Designing a nanobody against a bacterial DUF503 protein

The starting design is a nanobody that lies across the strands and a neighbouring helix of its target, a bacterial DUF503 domain-containing protein. All structures and binding outcomes here are computed predictions rather than measurements.

Target sequence: MVVGVLELDLALRGAHSLKEKRRAVKSLKDRLRSRFNISVAEVNAQDNWQRAILGVAIVGNETGFVKGVLSKALEMARRDRECELVGFHMETF

Starting nanobody: EVQVVESGGGLVQPGGSLRLSCAASGFTFSGSIQIIAWYRQAPGNQHERVAIITDTGRTYYPDSVKGRFTISRDNAKNTGYLQMNSLKSEDTAVYYCARQFYDPEIGESFTYWGQGTQVTVSS

Co-folded model of the target and the binder:
Amino acid sequence: MVVGVLELDLALRGAHSLKEKRRAVKSLKDRLRSRFNISVAEVNAQDNWQRAILGVAIVGNETGFVKGVLSKALEMARRDRECELVGFHMETF
Amino acid sequence: EVQVVESGGGLVQPGGSLRLSCAASGFTFSGSIQIIAWYRQAPGNQHERVAIITDTGRTYYPDSVKGRFTISRDNAKNTGYLQMNSLKSEDTAVYYCARQFYDPEIGESFTYWGQGTQVTVSS
């Protein structure tokens, strides 16, 4: 059993309200979940000014598969037009 | 082996300027995502992140330095820069560069820190 985790640190430069931030983050979370067989949750937004941290988790049988899915999830987040990727961490167990 | 080296610190009068450099070596991964951040720490304080530049070139600053500090990068030289203008005594700190990258070939992320460079603003 291999567990993969990916942390995404996101800035919401185009958001003009907390409501706009929440919509942009939810949109990315929904697209990630619909595209990949993963768990996604917003974890603690420490600074609160137009920033979000998403946690991603996957369980699989092989390290290569787990890393491959997380790599694609990271690239989807990097290409998102509303959420700017300003940090990340990936680890497998 | 990846190495991150800061330089350009020193002693400067209030209102002066310094340019810090953050050179990295020892990685050869094409297509990697790389983010450069600058942190500072004064004695008795927690680390403060003072600038971020993303791999697409976008920048972010806290209010304490916005308008005075400018982060940039030269990807050909694998070097990040922090231009610090209108320096104040409260900017006195050790400045650290953090280089974060993701290597798609092995599916892993890494964060590398330099050893820091001292900036002293004295009246």

Numbering is sequential along each chain and follows no antibody scheme. From the binder's CDR1 loop, Ile33 and Ile35 cover a hydrophobic patch formed by target Leu74, Val86 and Phe88. CDR2 gathers around target Glu84, while CDR3 hydrogen-bonds to the backbone of target Phe88 and Met90 and reaches Lys67 and Ser71 on the helix. Each round mutates the template, meaning the best binder so far.

1. Does Y102W favour predicted binding or disfavour it? Neither, it seems, so the template stays. Tryptophan covers target Ser71, Leu74, Phe88 and Met90 as tyrosine does, but gives up the hydrogen bond to Ser71. Binder Ile33 also leaves target Leu74, and binder Ile106 loses its backbone bond to target Lys67. A large ring may offset these losses.

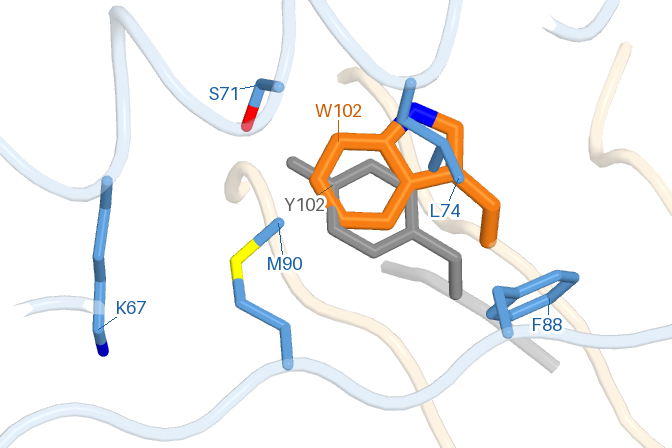
Y102W, with the old side chain gray, the new one orange, and target Lys67, Ser71, Leu74, Phe88 and Met90 blue. In every panel, a dashed line is a polar contact in that particular model; only those that persist from model to model count as bonds in the text.

2. Can the S109D variant out-bind the template? No, it is predicted to fall short. Binder Ser109 rests against target Phe88 and hydrogen-bonds to the backbone of target Met90. The variant cannot be placed reliably, but a carboxylate is plausibly costly to bury against a strand.

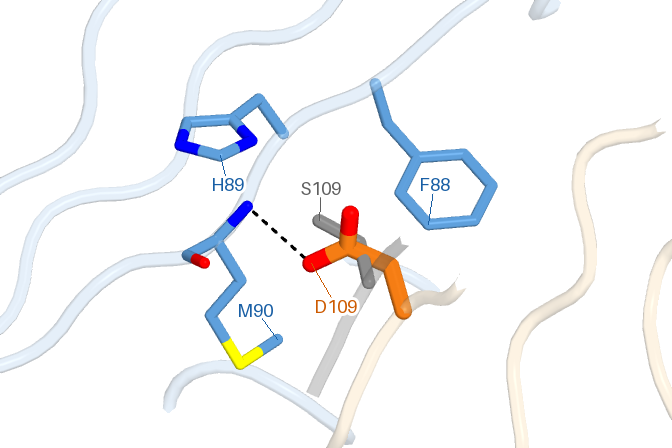
S109D beside target Phe88, His89 and Met90.

3. If the template acquires F101R, which way does modelled binding move? Probably nowhere; it stays flat. Phenylalanine and arginine alike only graze target Phe88, which suggests that this CDR3 side chain contributes little to the interface.

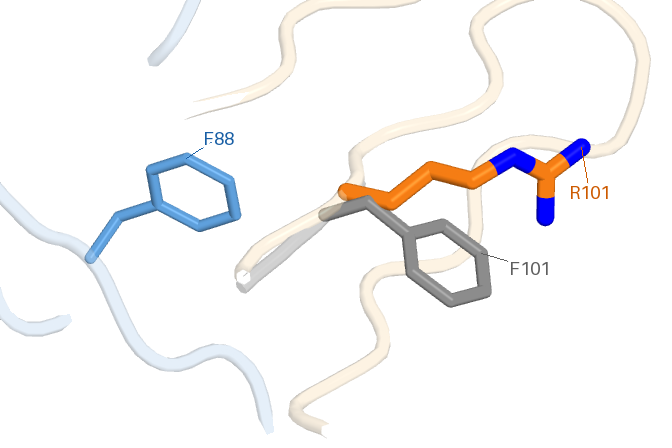
F101R near target Phe88.

4. What does Q100Y do to the binder's predicted affinity? It lowers it. Binder Gln100 lies against target Gly87 and Phe88 and hydrogen-bonds to the latter's backbone. No dependable pose emerges with tyrosine, whose rigid ring may be too large to sit so close to the strand.

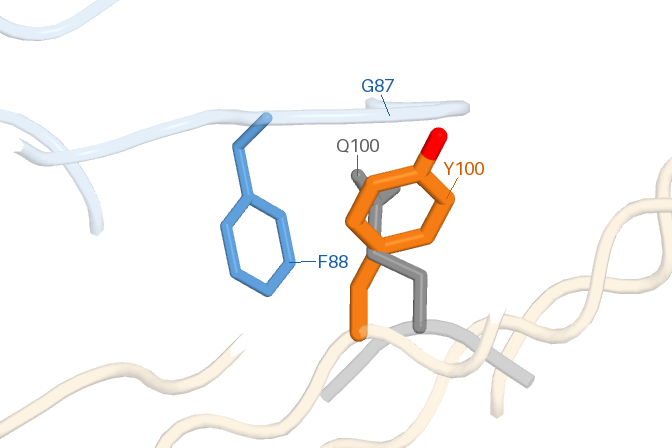
Q100Y beside target Gly87 and Phe88.

5. What effect does F101V have on computed affinity? None that is discernible, and the template is unchanged. Valine skims target Phe88 just as phenylalanine does. Elsewhere, binder Thr59 gains a backbone hydrogen bond to target Arg13, without apparent benefit.

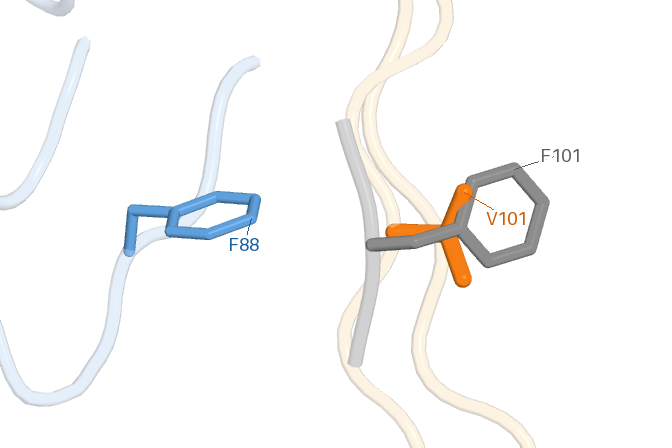
F101V near target Phe88.

6. Does I35M/Y61F favour binding or disfavour it? It disfavours it, by prediction. In the template, binder Ile35 nestles against target Val86 and Phe88, while binder Tyr61 in CDR2 only brushes target Trp49. The variant's placement is uncertain, and this round alone cannot separate the mutations.

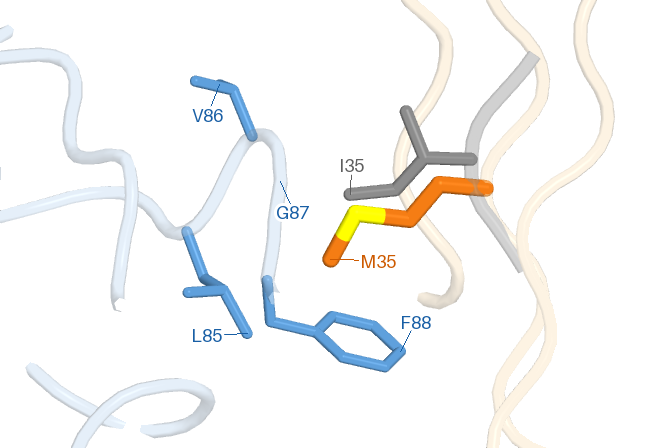
I35M beside target Leu85, Val86, Gly87 and Phe88.

7. Can I35M alone out-bind the template? No, its predicted binding falls short, again without a trustworthy pose. This mutation therefore does harm even without Y61F. Methionine is hydrophobic but longer and more flexible than isoleucine, so the surface at target Val86 and Phe88 seems to select for shape.

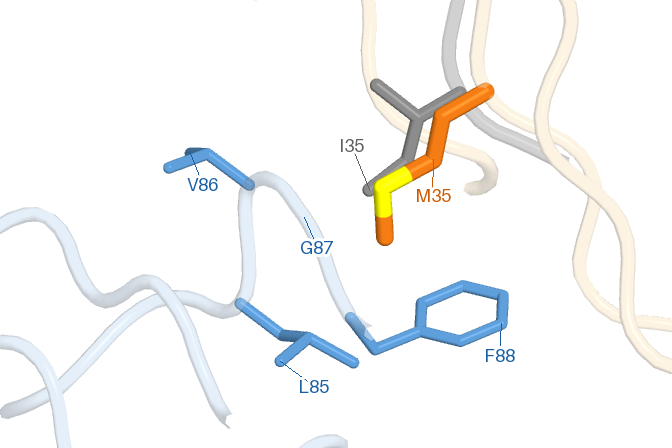
I35M alone, with target Leu85 through Phe88.

8. If the template takes on I35T, where is binding expected to go? Downward, most likely. Threonine keeps isoleucine's branching but is smaller and polar, and the variant finds no convincing pose. Taken with methionine, this suggests that target Val86 and Phe88 prefer both the shape and the nonpolar bulk of isoleucine.

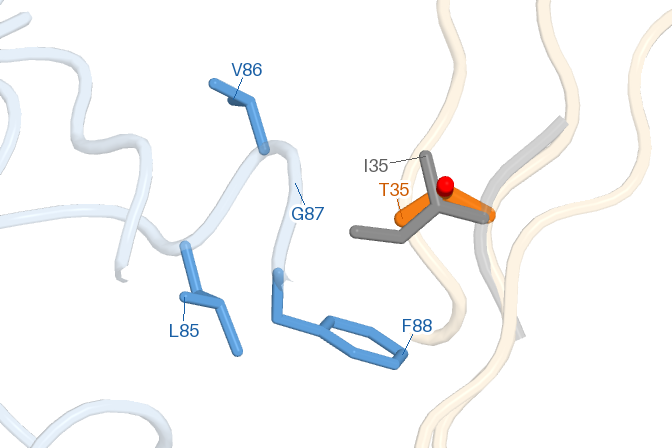
I35T laid onto the template's pose, beside target Leu85 through Phe88.

9. What does Q100N/S109T do to predicted affinity? It raises it, and both mutations enter the template. The shorter binder Asn100 leaves target Gly87 but keeps the backbone bond to target Phe88. Binder Thr109 retains serine's interactions and adds packing against target His89 and Met90. Meanwhile, binder Thr54 lets go of target Glu84, and binder Tyr102 stops pressing against target Ser71. A closer fit along the strand may outweigh those losses, though neither mutation can be credited alone.

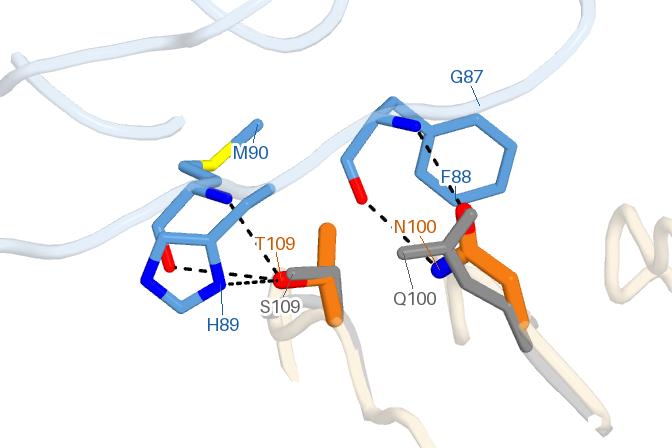
Q100N/S109T along target Gly87, Phe88, His89 and Met90.

10. What effect does I33Q/T56D have on affinity? Computed affinity decreases sharply, and the binder's position becomes uncertain. In the template, binder Ile33 leans on target Arg78 and Phe88, while binder Thr56 scarcely reaches Arg78. Making a hydrophobic contact polar is a plausible cause, but the aspartate may contribute too.

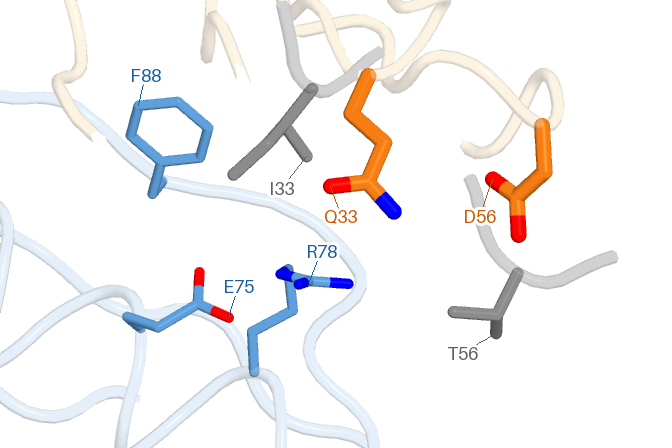
I33Q/T56D near target Glu75, Arg78 and Phe88.

11. Does F101D/T109V favour modelled binding or disfavour it? It disfavours it. Binder Asp101, like phenylalanine, hardly meets target Phe88. Binder Val109 keeps threonine's packing but has no hydroxyl for the backbone of target Met90. Hydrogen bonds to target Ser71 and Lys67 also vanish, while others form to target Glu84. The missing hydroxyl is a reasonable suspect, although the added charge cannot be excluded.

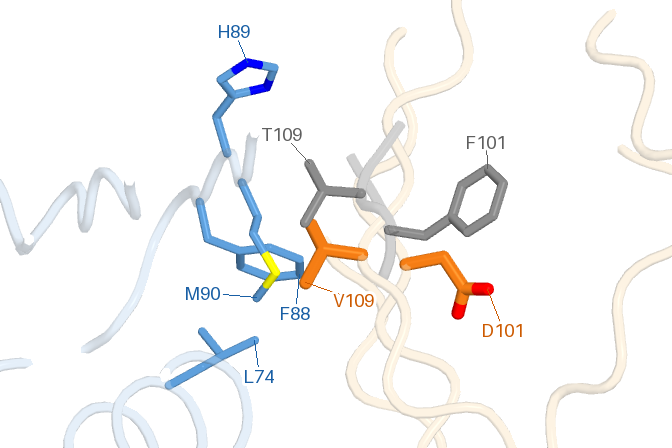
F101D/T109V with target Leu74, Phe88, His89 and Met90.

12. Can the I33D variant out-bind the template? No, it is predicted to fall far short, with no reliable pose. Aspartate could in principle pair with target Arg78, but it replaces isoleucine's nonpolar contact with Arg78 and Phe88, and target Glu75 is nearby. In keeping with round 10, this position appears to want a hydrophobic side chain.

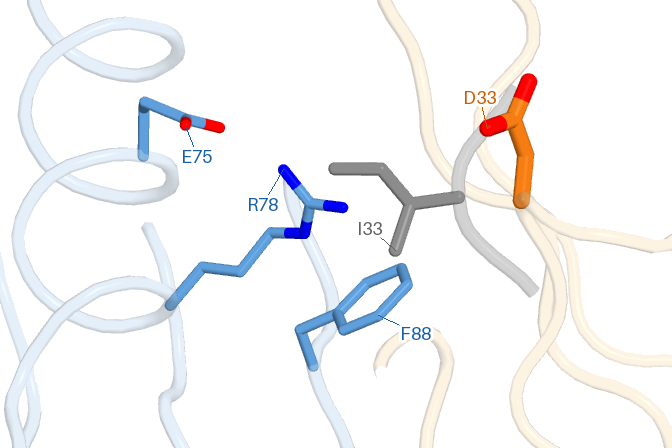
I33D laid onto the template's pose, near target Glu75, Arg78 and Phe88.

13. If the template acquires G107Y, which way does predicted binding move? Upward, most likely, and this variant becomes the template. Binder Gly107 makes only glancing contact with target Lys67 and Met90, whereas tyrosine lies against Lys67, Gly68 and Ser71 on the target helix. Target Gly68 has no side chain, which probably leaves room for the ring. Elsewhere, binder Thr54 regains its bond to target Glu84, binder Asp55 comes near that same acid, and binder Ile106 loses its backbone bond to target Lys67.

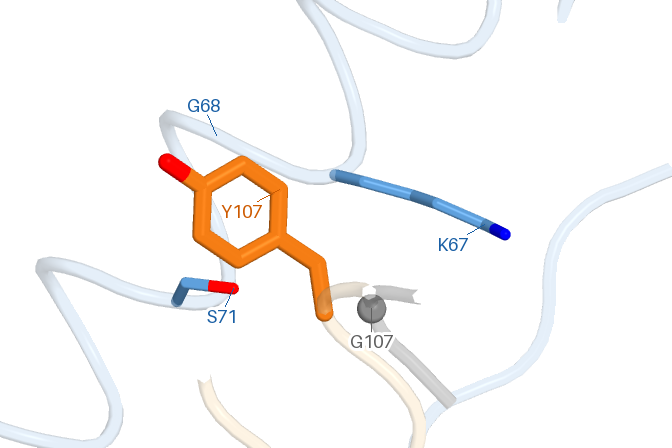
G107Y beside target Lys67, Gly68 and Ser71.

14. What does G31P/F110Y do to expected affinity? Nothing meaningful; it holds steady, and neither mutation is kept. Neither binder position makes lasting contact with the target before or after, which may explain the indifference.

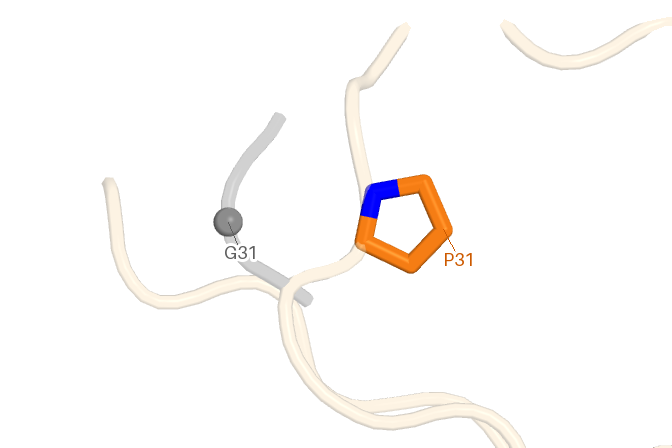
G31P, with the old binder laid onto the new pose and no target residue close enough to draw.

15. How does T109W affect affinity for the target? Predicted affinity decreases steeply. Binder Thr109 fits against target Phe88, His89 and Met90, and the variant cannot be positioned with confidence. Tryptophan probably crowds a site suited to a small side chain whose hydroxyl reaches the target backbone.

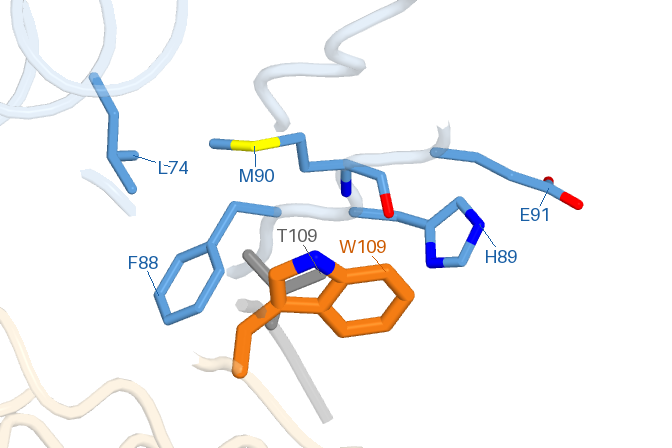
T109W laid onto the template's pose, with target Leu74, Phe88, His89, Met90 and Glu91.

16. Does R58Q/Y102G favour binding or disfavour it? It disfavours it in the prediction. Binder Gln58 still touches target Glu84 but lacks arginine's salt bridge to it. Binder Gly102 gives up the hydrogen bond to target Ser71 and nearly all contact with target Leu74 and Phe88, and binder Thr109 slips off target His89. Either mutation could account for the decline.

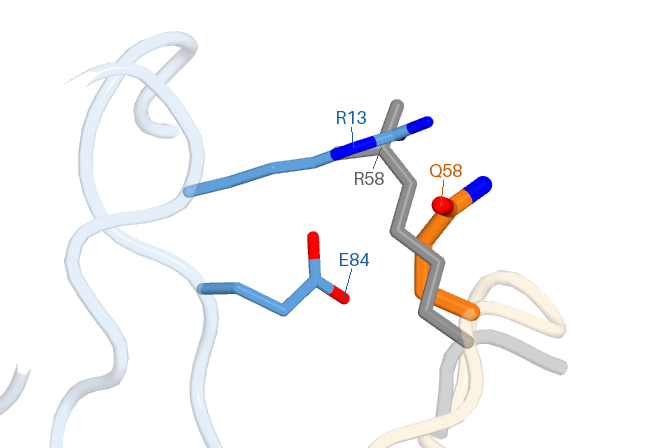
R58Q near target Arg13 and Glu84.

17. Can the Y61F/Y102R variant out-bind the template? No, its computed binding falls short. Binder Arg102 keeps tyrosine's contacts with target Ser71, Leu74 and Phe88 and adds a salt bridge to target Glu75, while binder Phe61 loses only a faint touch on target Trp49. These contacts do not explain the decline.

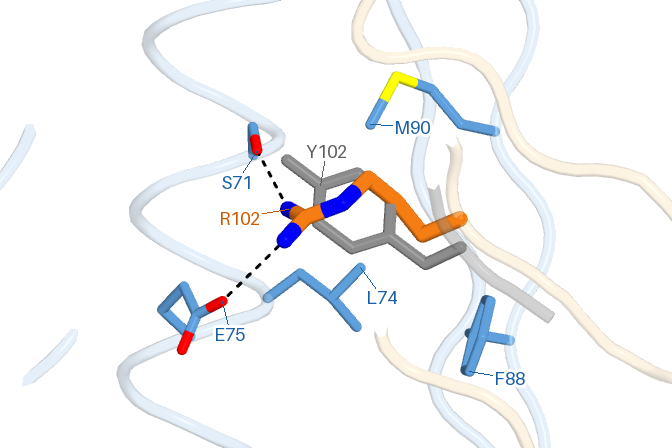
Y102R among target Ser71, Leu74, Glu75, Phe88 and Met90.

18. If the template takes on R58Y, where is binding expected to go? Downward, most likely, and by a long way. Tyrosine spreads over target Ala11, Arg13, Glu84 and Val86 but forfeits arginine's salt bridge to Glu84. Binder Thr54 shifts from target Glu84 to Val86, and binder Ile35 leaves target Leu85. The salt bridge probably matters, and since the variant with glutamine here suffers less, the ring may also disturb its neighbours.

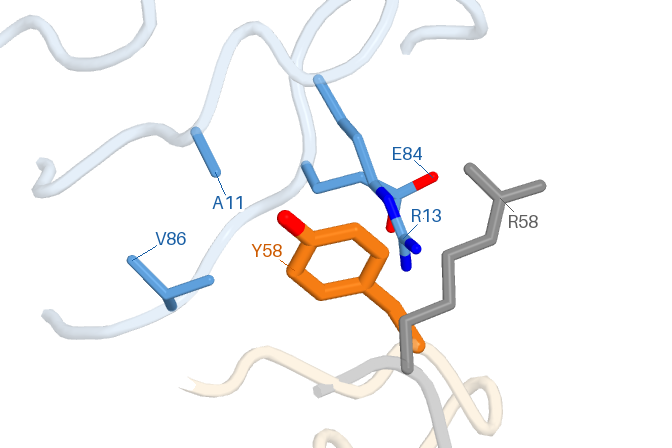
R58Y beside target Ala11, Arg13, Glu84 and Val86.

The best design overall carries Q100N/G107Y/S109T. It is predicted to bind far better than the starting nanobody, with moderate confidence in the modelled interface.

Final nanobody: EVQVVESGGGLVQPGGSLRLSCAASGFTFSGSIQIIAWYRQAPGNQHERVAIITDTGRTYYPDSVKGRFTISRDNAKNTGYLQMNSLKSEDTAVYYCARNFYDPEIYETFTYWGQGTQVTVSS

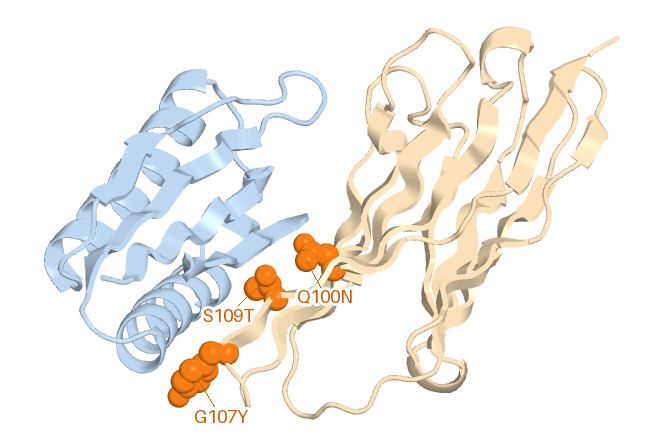
The final complex, with the target pale blue, the binder pale orange and the side chains changed by Q100N/G107Y/S109T as orange spheres.

The predictions favour a binder that covers target Val86 and Phe88 with hydrophobic side chains, notably binder Ile33 and Ile35, and meets the backbone of target Phe88 and Met90 with compact polar ones, best supplied by binder Asn100 and Thr109 together. Against the target helix they favour aromatic rings: tyrosine at binder position 107, and tyrosine or tryptophan at 102. Around this core, the best design keeps salt bridges from binder Arg49, Asp55, Arg58 and Glu108 to target Asp9, Arg78, Glu84 and Lys67 respectively, though only Arg58 is tested.

Binder positions 31, 101 and 110 offer little leverage among the substitutions tried. The predictions advise against polar replacements at binder positions 33 and 35, methionine at 35, bulky rings at 100 or 109, aspartate at 109, and trading the charge of Arg58 for broader packing.